# Side-chain replacements in a minibinder against a cyanobacterial protein

The target is an endonuclease/exonuclease/phosphatase domain-containing protein from Cyanobacteriota.

Target sequence: MGIKIITFNIRYDKPDPGNYRWEVRKNAVASLIYEYAPDIIGTQEVKVNQLLDLQKLLPNYYSLGGDRRGTGDDEHCAIFYKKDRLNCLDHGDFWLSETPNVPASITSSWGNHLPRIASWARFNIVEDNRQIVIINTHLDYDSKKAR

Starting binder sequence: MELIAERGEDPEIDLRKVTSMLVAKEGKEVLVVLTLKNGKKIVYDFEEPSSVEDAMELVKAFLKNSRPILKLIN

A model of the two together, with the target as the first chain:
């Protein structure tokens, strides 16, 4: 039996019209995840309220990863994983910069105006004791137009 | 390991079209999944020993804004 992995940009909670608002669509997002039944999910654009909502809606999953500014109020590249199928052996965050261990660091010569976090984890697969490493990040090359 | 993506064959990728990257490593196998701006997902498959280095080159190429084209090495 293999490990099913998906990547999913949930689109951050912004003032959207109608059914595109997070408060309206969060149950549909959770239903899609249940339909796929993934073992590991790499998510992007997850604000803290969305992270908390997903944790409640997906009780069979743990999540890990900090937000891109290190303050708790910005976007996460959170990794969700099934509680009964994986044990997390190690995890961390790094920033896409020349100083990756400095939270929220930016290298201005790379042209980005926002920090970019990468969240990672090393898992033991309970069923067969194989190990898998996941690195999850959000790349937005032309982010100055994305508001 | 099961991924829902098309297999990528192009040796060069315009990183301006890529919105996210997920790297999955299990033993000798390294998969790099790119999500494009149109929502399409493309996977590249690597084998050790060069596989992890090639995956990191994708990340490094994005970090170098002046060179948005990644060349996947042989």
């Amino acid at each position: 039996m293999g490990i099913k992995i998906i990547t999913f940009n949930i689109r951050y909670d912004k003032p959207d019209p109608g059914n595109y608002r997070w408060e309206v669509r969060k149950n549909a997002v959770a239903s899609l995840i249940y339909e796929y039944a993934p073992d590991i999910i790499g998510t992007q654009e997850v604000k803290v309220n969305q992270l908390l909502d997903l944790q409640k809606l997906l009780p069979n999953y743990y999540s890990l990863g900090g937000d891109r500014r290190g303050t708790g109020d910005d976007e996460h590249c959170a990794i969700f994983y099934k509680k009964d199928r994986l044990n997390c052996l190690d995890h961390g965050d790094f920033w896409l910069s020349e100083t990756p261990n400095v939270p929220a660091s930016i290298t201005s010569s790379w042209g980005n105006h926002l920090p970019r976090i990468a969240s990672w984890a090393r898992f033991n697969i309970v069923e067969d004791n194989r190990q898998i490493v996941i690195i999850n990040t959000h790349l937005d090359y032309d982010s100055k137009k994305a508001r | 390991m099961e991924l829902i993506a098309e297999r990528g064959e192009d040796p060069e990728i315009d990183l301006r079209k890529v919105t996210s990257m997920l790297v999955a490593k299990e033993g000798k196998e390294v998969l790099v999944v790119l999500t494009l701006k149109n929502g399409k997902k493309i996977v590249y498959d690597f084998e050790e020993p060069s596989s992890v280095e090639d995956a990191m080159e994708l990340v490094k190429a994005f970090l170098k804004n002046s060179r948005p084209i990644l060349k996947l090495i042989n």

All structures, and the effect of every sequence change, are computed predictions rather than measurements.

## The third helix and first strand

The first candidate, Val59Asn + Leu63Gln, alters the binder's third helix, where Val59 grazes target Leu96 and Leu63 rests against target Leu96 and Trp110. It underperforms its parent, the starting design, in silico. No reliable binding arrangement emerges, possibly because polar amides suit this hydrophobic surface poorly.

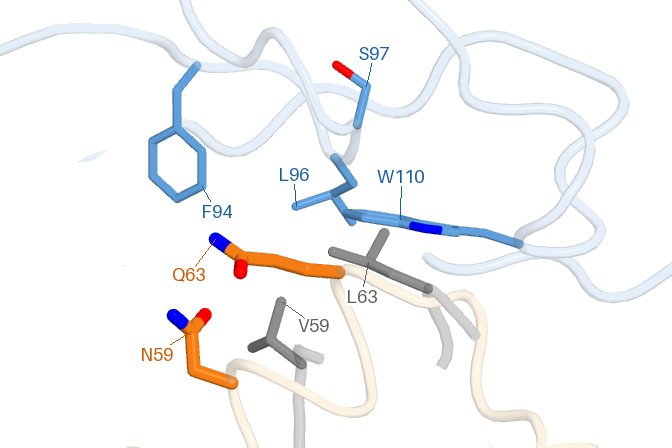
Leu63Gln and Val59Asn near target Leu96 and Trp110, with old side chains gray, new ones orange and target residues blue. These views use one predicted model apiece and draw its polar contacts as dashes; the description keeps to bonds found in a majority of the models.

In Glu2Asp + Leu3Lys + Leu15Phe + Met21Tyr, the original Glu2 and first-strand Met21 form backbone hydrogen bonds with target Ile3 and Thr137, while the leucines skim target Ile5 and Tyr141. The combination is predicted to be strongly deleterious. The binder cannot be placed confidently, leaving the cause unresolved.

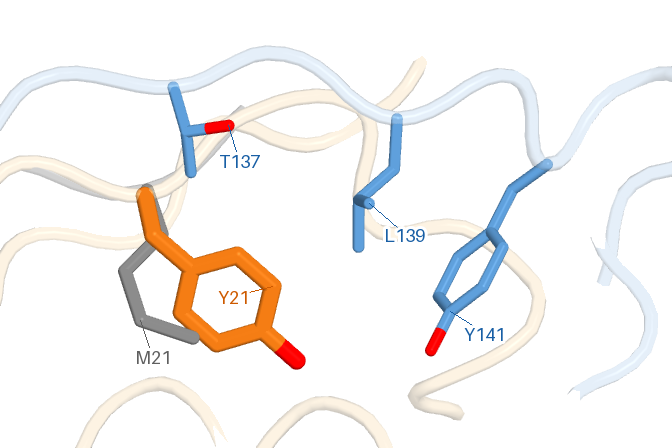
Met21Tyr beside target Thr137, Leu139 and Tyr141.

Met1Trp + Ile4Tyr + Leu22Ile + Val23Leu changes the amino-terminal loop and first strand. Met1 contacts target Ile5, Ile4 has no stable partner, Leu22 covers target Ile5, Thr7 and Ile134, and Val23 pairs with target Ile135. These replacements are expected to hurt. Trp1 disengages and Ile22 retains only target Ile134, suggesting a cost from reduced hydrophobic packing.

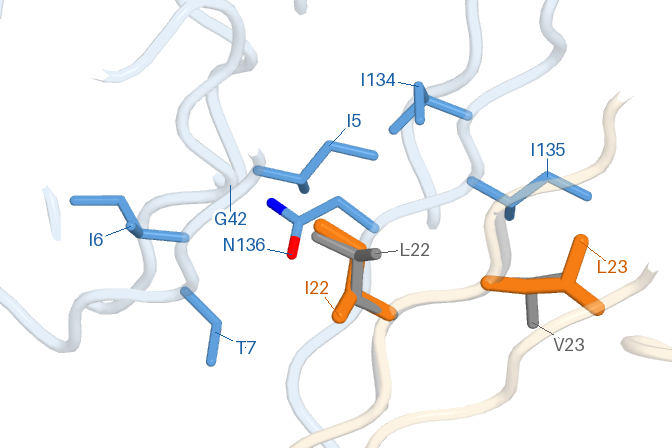
Leu22Ile and Val23Leu with target Ile5, Thr7, Ile134 and Ile135.

Met56Pro + Asn65Gln replaces a loop residue without lasting target contacts and a third-helix residue lying against target Trp110. This candidate greatly outperforms the parent in silico and takes its place. The binder shifts: Gln65 adds contact with target Leu96 and a hydrogen bond to the target Ser97 backbone, while binder Phe62 gains target Phe94 and Ala118. The longer amide may reach further and proline may stiffen the loop, but their contributions cannot be separated.

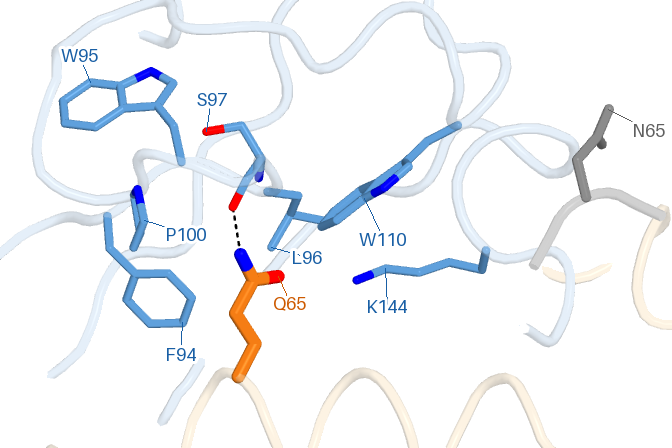
Asn65Gln near target Leu96, Ser97 and Trp110, with the old binder superposed on the new pose.

## Around target Tyr141 and the binder's amino terminus

Before Ile4Leu + Ile13Arg + Lys17Arg + Leu58Gln, Ile4 now contacts target Ile6, first-helix Ile13 has no partner, Lys17 brushes target Tyr141, and third-helix Leu58 meets target Leu139. The set is predicted to be beneficial and is carried forward. Arg17 forms a salt bridge and hydrogen bond with target Asp140, Gln58 leans on target Tyr141, and Leu4 disengages. Charge pairing plausibly contributes, although no replacement is tested alone.

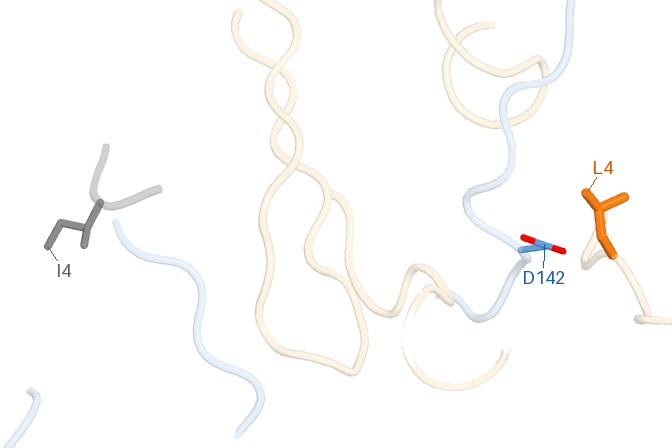
Ile4Leu with target Asp142, the old binder overlaid on the new pose.

Arg17Leu + Val18Tyr replaces that arginine and the adjoining loop valine, which pairs with the target Tyr141 backbone and touches target Ser143. The candidate underperforms in silico. Leu17 loses contact and Tyr18 only grazes target Leu139, so the lost polar interactions probably matter.

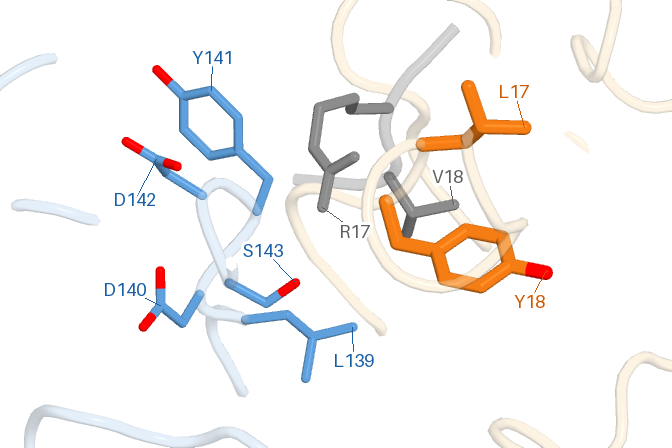
Arg17Leu and Val18Tyr beside target Leu139, Asp140 and Tyr141.

Leu3Met + Leu4Met + Thr35Ser + Val59Lys involves two unengaged loop leucines, second-strand Thr35, which skims target Thr7, and Val59, which skims target Tyr141. It is expected to hurt considerably. Met3 gains target Ile5, but the binder shifts and its Gln65 loses the bond to target Ser97. Both candidates that make position 59 polar fare poorly, hinting at a hydrophobic preference.

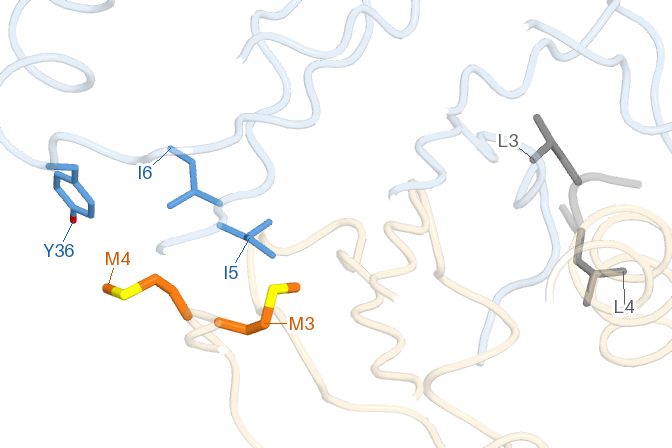
Leu4Met and Leu3Met near target Ile5, Ile6 and Tyr36, with the old binder superposed on the new pose.

## The surface around target Phe94 and the neighboring strand

Leu3Gly + Leu4Asn + Leu36Thr + Phe62His removes three leucines lacking stable target contacts and a third-helix ring nestled among target Phe94, Leu96, Ala118, Ile135 and Thr137. The predicted effect is deleterious. In the shifted complex, His62 lies against target Leu139 instead, perhaps because its polar ring suits the largely hydrophobic patch less well.

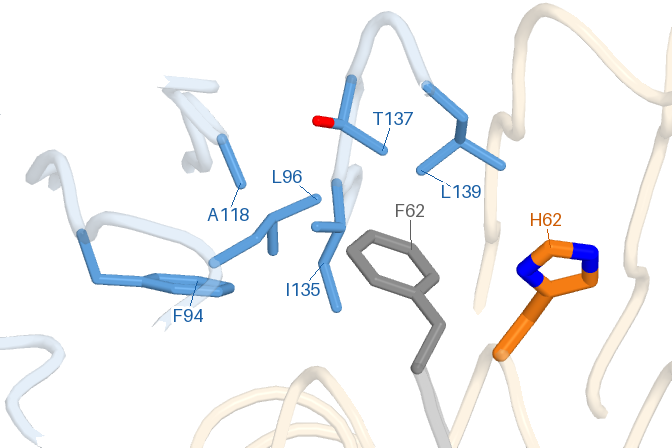
Phe62His among target Phe94, Leu96, Ala118, Ile135 and Leu139.

In Glu6Asp + Val18Ala + Lys60Glu + Gln65Glu, the parent's Glu6 and Lys60 lack partners, whereas Val18 and Gln65 bond to the target backbone at Tyr141 and Ser97. This candidate underperforms markedly in silico. The binder moves, and although Glu60 reaches target Phe94, Glu65 detaches, Ala18 makes only glancing contacts and Phe62 loses some packing. Loosening several anchors together is a likely cause.

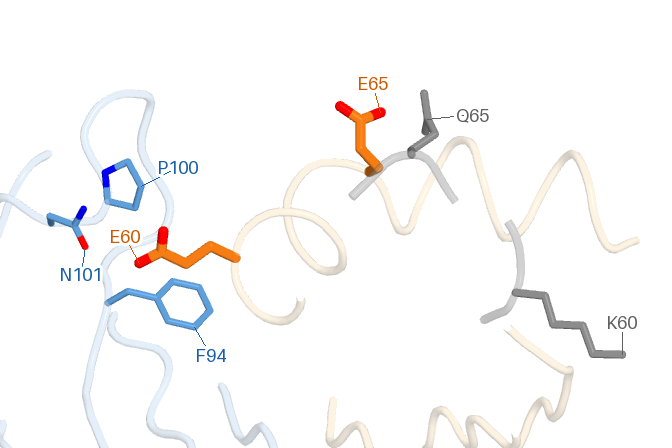
Gln65Glu and Lys60Glu near target Phe94 and Pro100, with the old binder overlaid on the new pose.

Glu6His + Gln65Tyr again replaces the unengaged loop glutamate and the glutamine bonded to target Ser97. The pair is expected to hurt. His6 gains backbone hydrogen bonds with target Thr7 and Asn9, while Tyr65 trades its bond for packing against target Leu96 and Ser97. Glutamine may fit better here, and added contacts evidently guarantee no improvement.

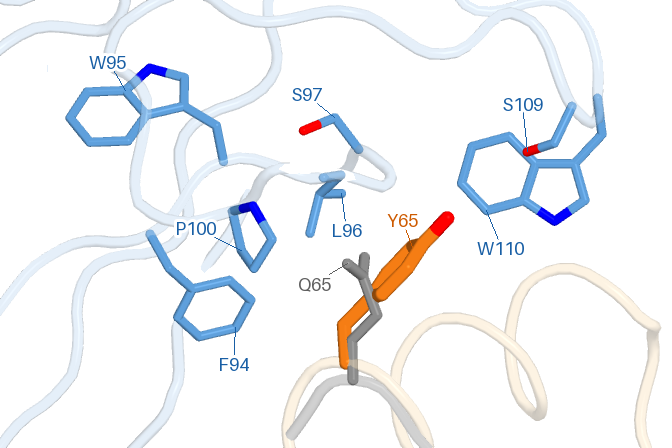
Gln65Tyr beside target Leu96, Ser97 and Trp110.

Thr19Ser + Ala24Arg falls in the first strand, where the Thr19 backbone bonds to target His138 and Leu139, and Ala24 lightly touches target Ile5, Val133 and Ile134. The change is predicted to be neutral, and the parent stays. Ser19 keeps those bonds and adds one to target Asn9, while Arg24 lies against target Ile5 and Ile134. Preserved backbone pairing may explain the tolerance.

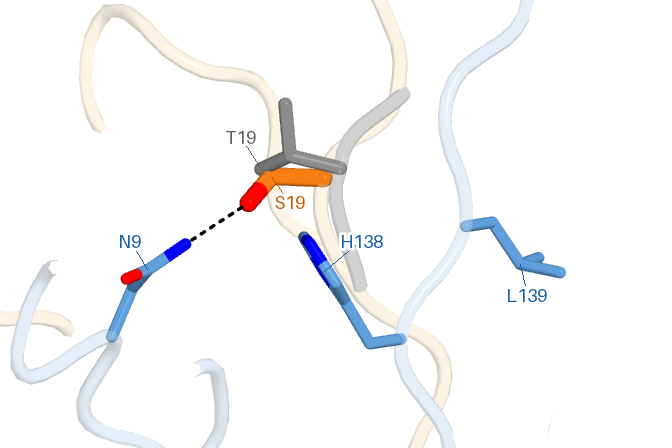
Thr19Ser with target Asn9, His138 and Leu139.

Glu2Gln + Phe62Leu replaces a currently unengaged glutamate and the ring occupying the patch around target Phe94. It underperforms in silico. Gln2 remains unengaged and Leu62 keeps only target Phe94, suggesting that hydrophobicity is insufficient without the ring's breadth.

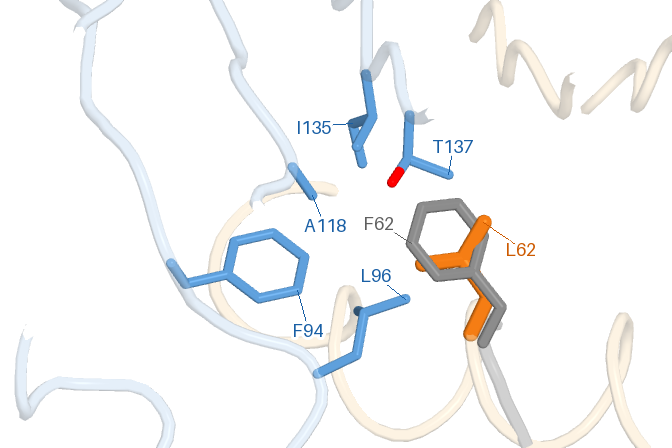
Phe62Leu among target Phe94, Leu96, Ala118, Ile135 and Thr137.

## The binder's strands and loops

Glu2Asp + Lys25Leu alters the same glutamate and a first-strand lysine whose backbone pairs with target Val133. The result is predicted to be deleterious. The pairing survives, and binder Glu26 stops packing against target Arg130, but the neutral candidate shares that loss, so the contacts offer no clear explanation.

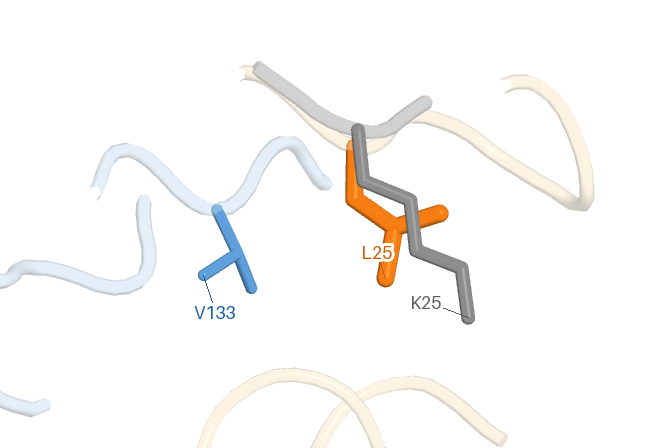
Lys25Leu opposite target Val133.

Gly27Ala + Leu36Ile changes a loop glycine grazing target Gln131 and a second-strand leucine with no target partner. It is expected to hurt severely. The binder docks differently, with Ile36 now paired to target Gln131. Glycine's backbone freedom or leucine's shape may support the parent's arrangement.

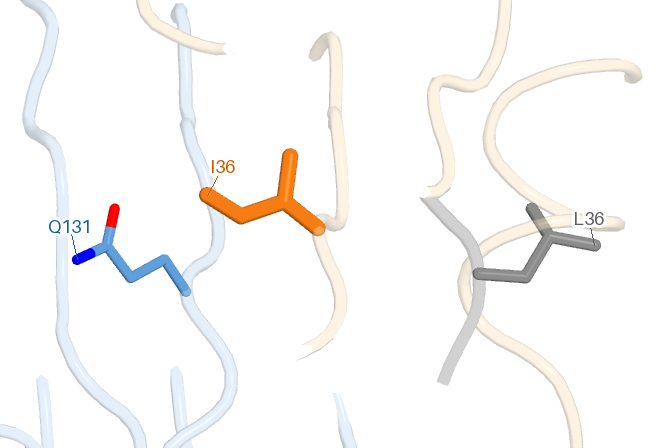
Leu36Ile beside target Gln131, with the old binder superposed on the new pose.

In Arg13His + Ser20Lys, the original arginine is unengaged and first-strand Ser20 sits against target Gln44. The candidate underperforms by a wide margin in silico. Lys20 additionally reaches target Thr7 and His138, while the third helix rearranges its contacts. A long, charged side chain may crowd a site that accommodates serine.

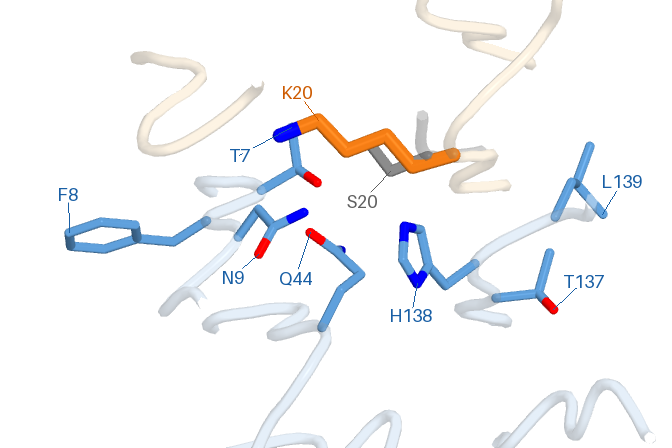
Ser20Lys among target Thr7, Gln44 and His138.

Glu9Lys + Ile42Arg affects a loop and the third strand, at positions without persistent target contacts. The pair is predicted to be beneficial and is retained. Neither new residue engages the target, although binder Glu2, Ser20 and Val23 gain packing against target Lys4, His138 and Ile135, respectively. The effect is presumably indirect, through charge or conformation.

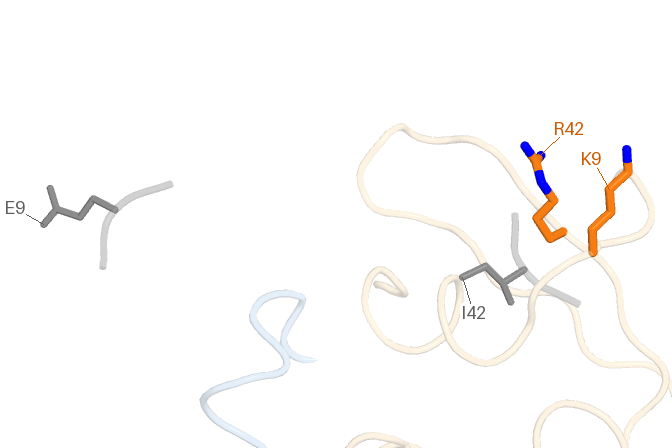
Glu9Lys and Ile42Arg, with the old binder overlaid on the new pose and no target residue close enough to draw.

## The interface as a whole

This last candidate is the best overall and far outperforms the starting design in silico. It carries Ile4Leu + Glu9Lys + Ile13Arg + Lys17Arg + Ile42Arg + Met56Pro + Leu58Gln + Asn65Gln.

Final binder sequence: MELLAERGKDPERDLRRVTSMLVAKEGKEVLVVLTLKNGKKRVYDFEEPSSVEDAPEQVKAFLKQSRPILKLIN

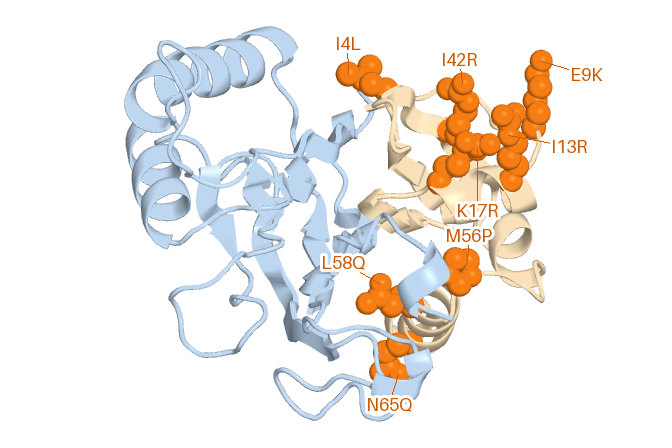
The final complex, with the target pale blue, the binder pale orange and side chains that differ from the start as orange spheres.

The predictions favor a binder strand whose backbone at positions 19, 21, 23 and 25 pairs with target Leu139, Thr137, Ile135 and Val133. That strand carries a small Ser20 and hydrophobic Met21, Leu22 and Val23, while binder Met1 helps cover target Ile5. On the third helix, they favor a broad, nonpolar ring at position 62, with binder Ile69 extending the packing to target Trp120.

Glutamines at binder positions 58 and 65, arginine at 17 and proline at 56 are also favored, although each arrives with other replacements. Their contacts vary: in the final model Gln58 supplies the hydrogen bonds to target Asp140, and Gln65 rests against target Phe94 and Pro100.

With the same caution about combined replacements, the predictions disfavor polar residues at binder positions 59 and 63, smaller side chains at 62, lysine at 20, tyrosine at 21, and replacing Val18 or the pair Gly27 and Leu36.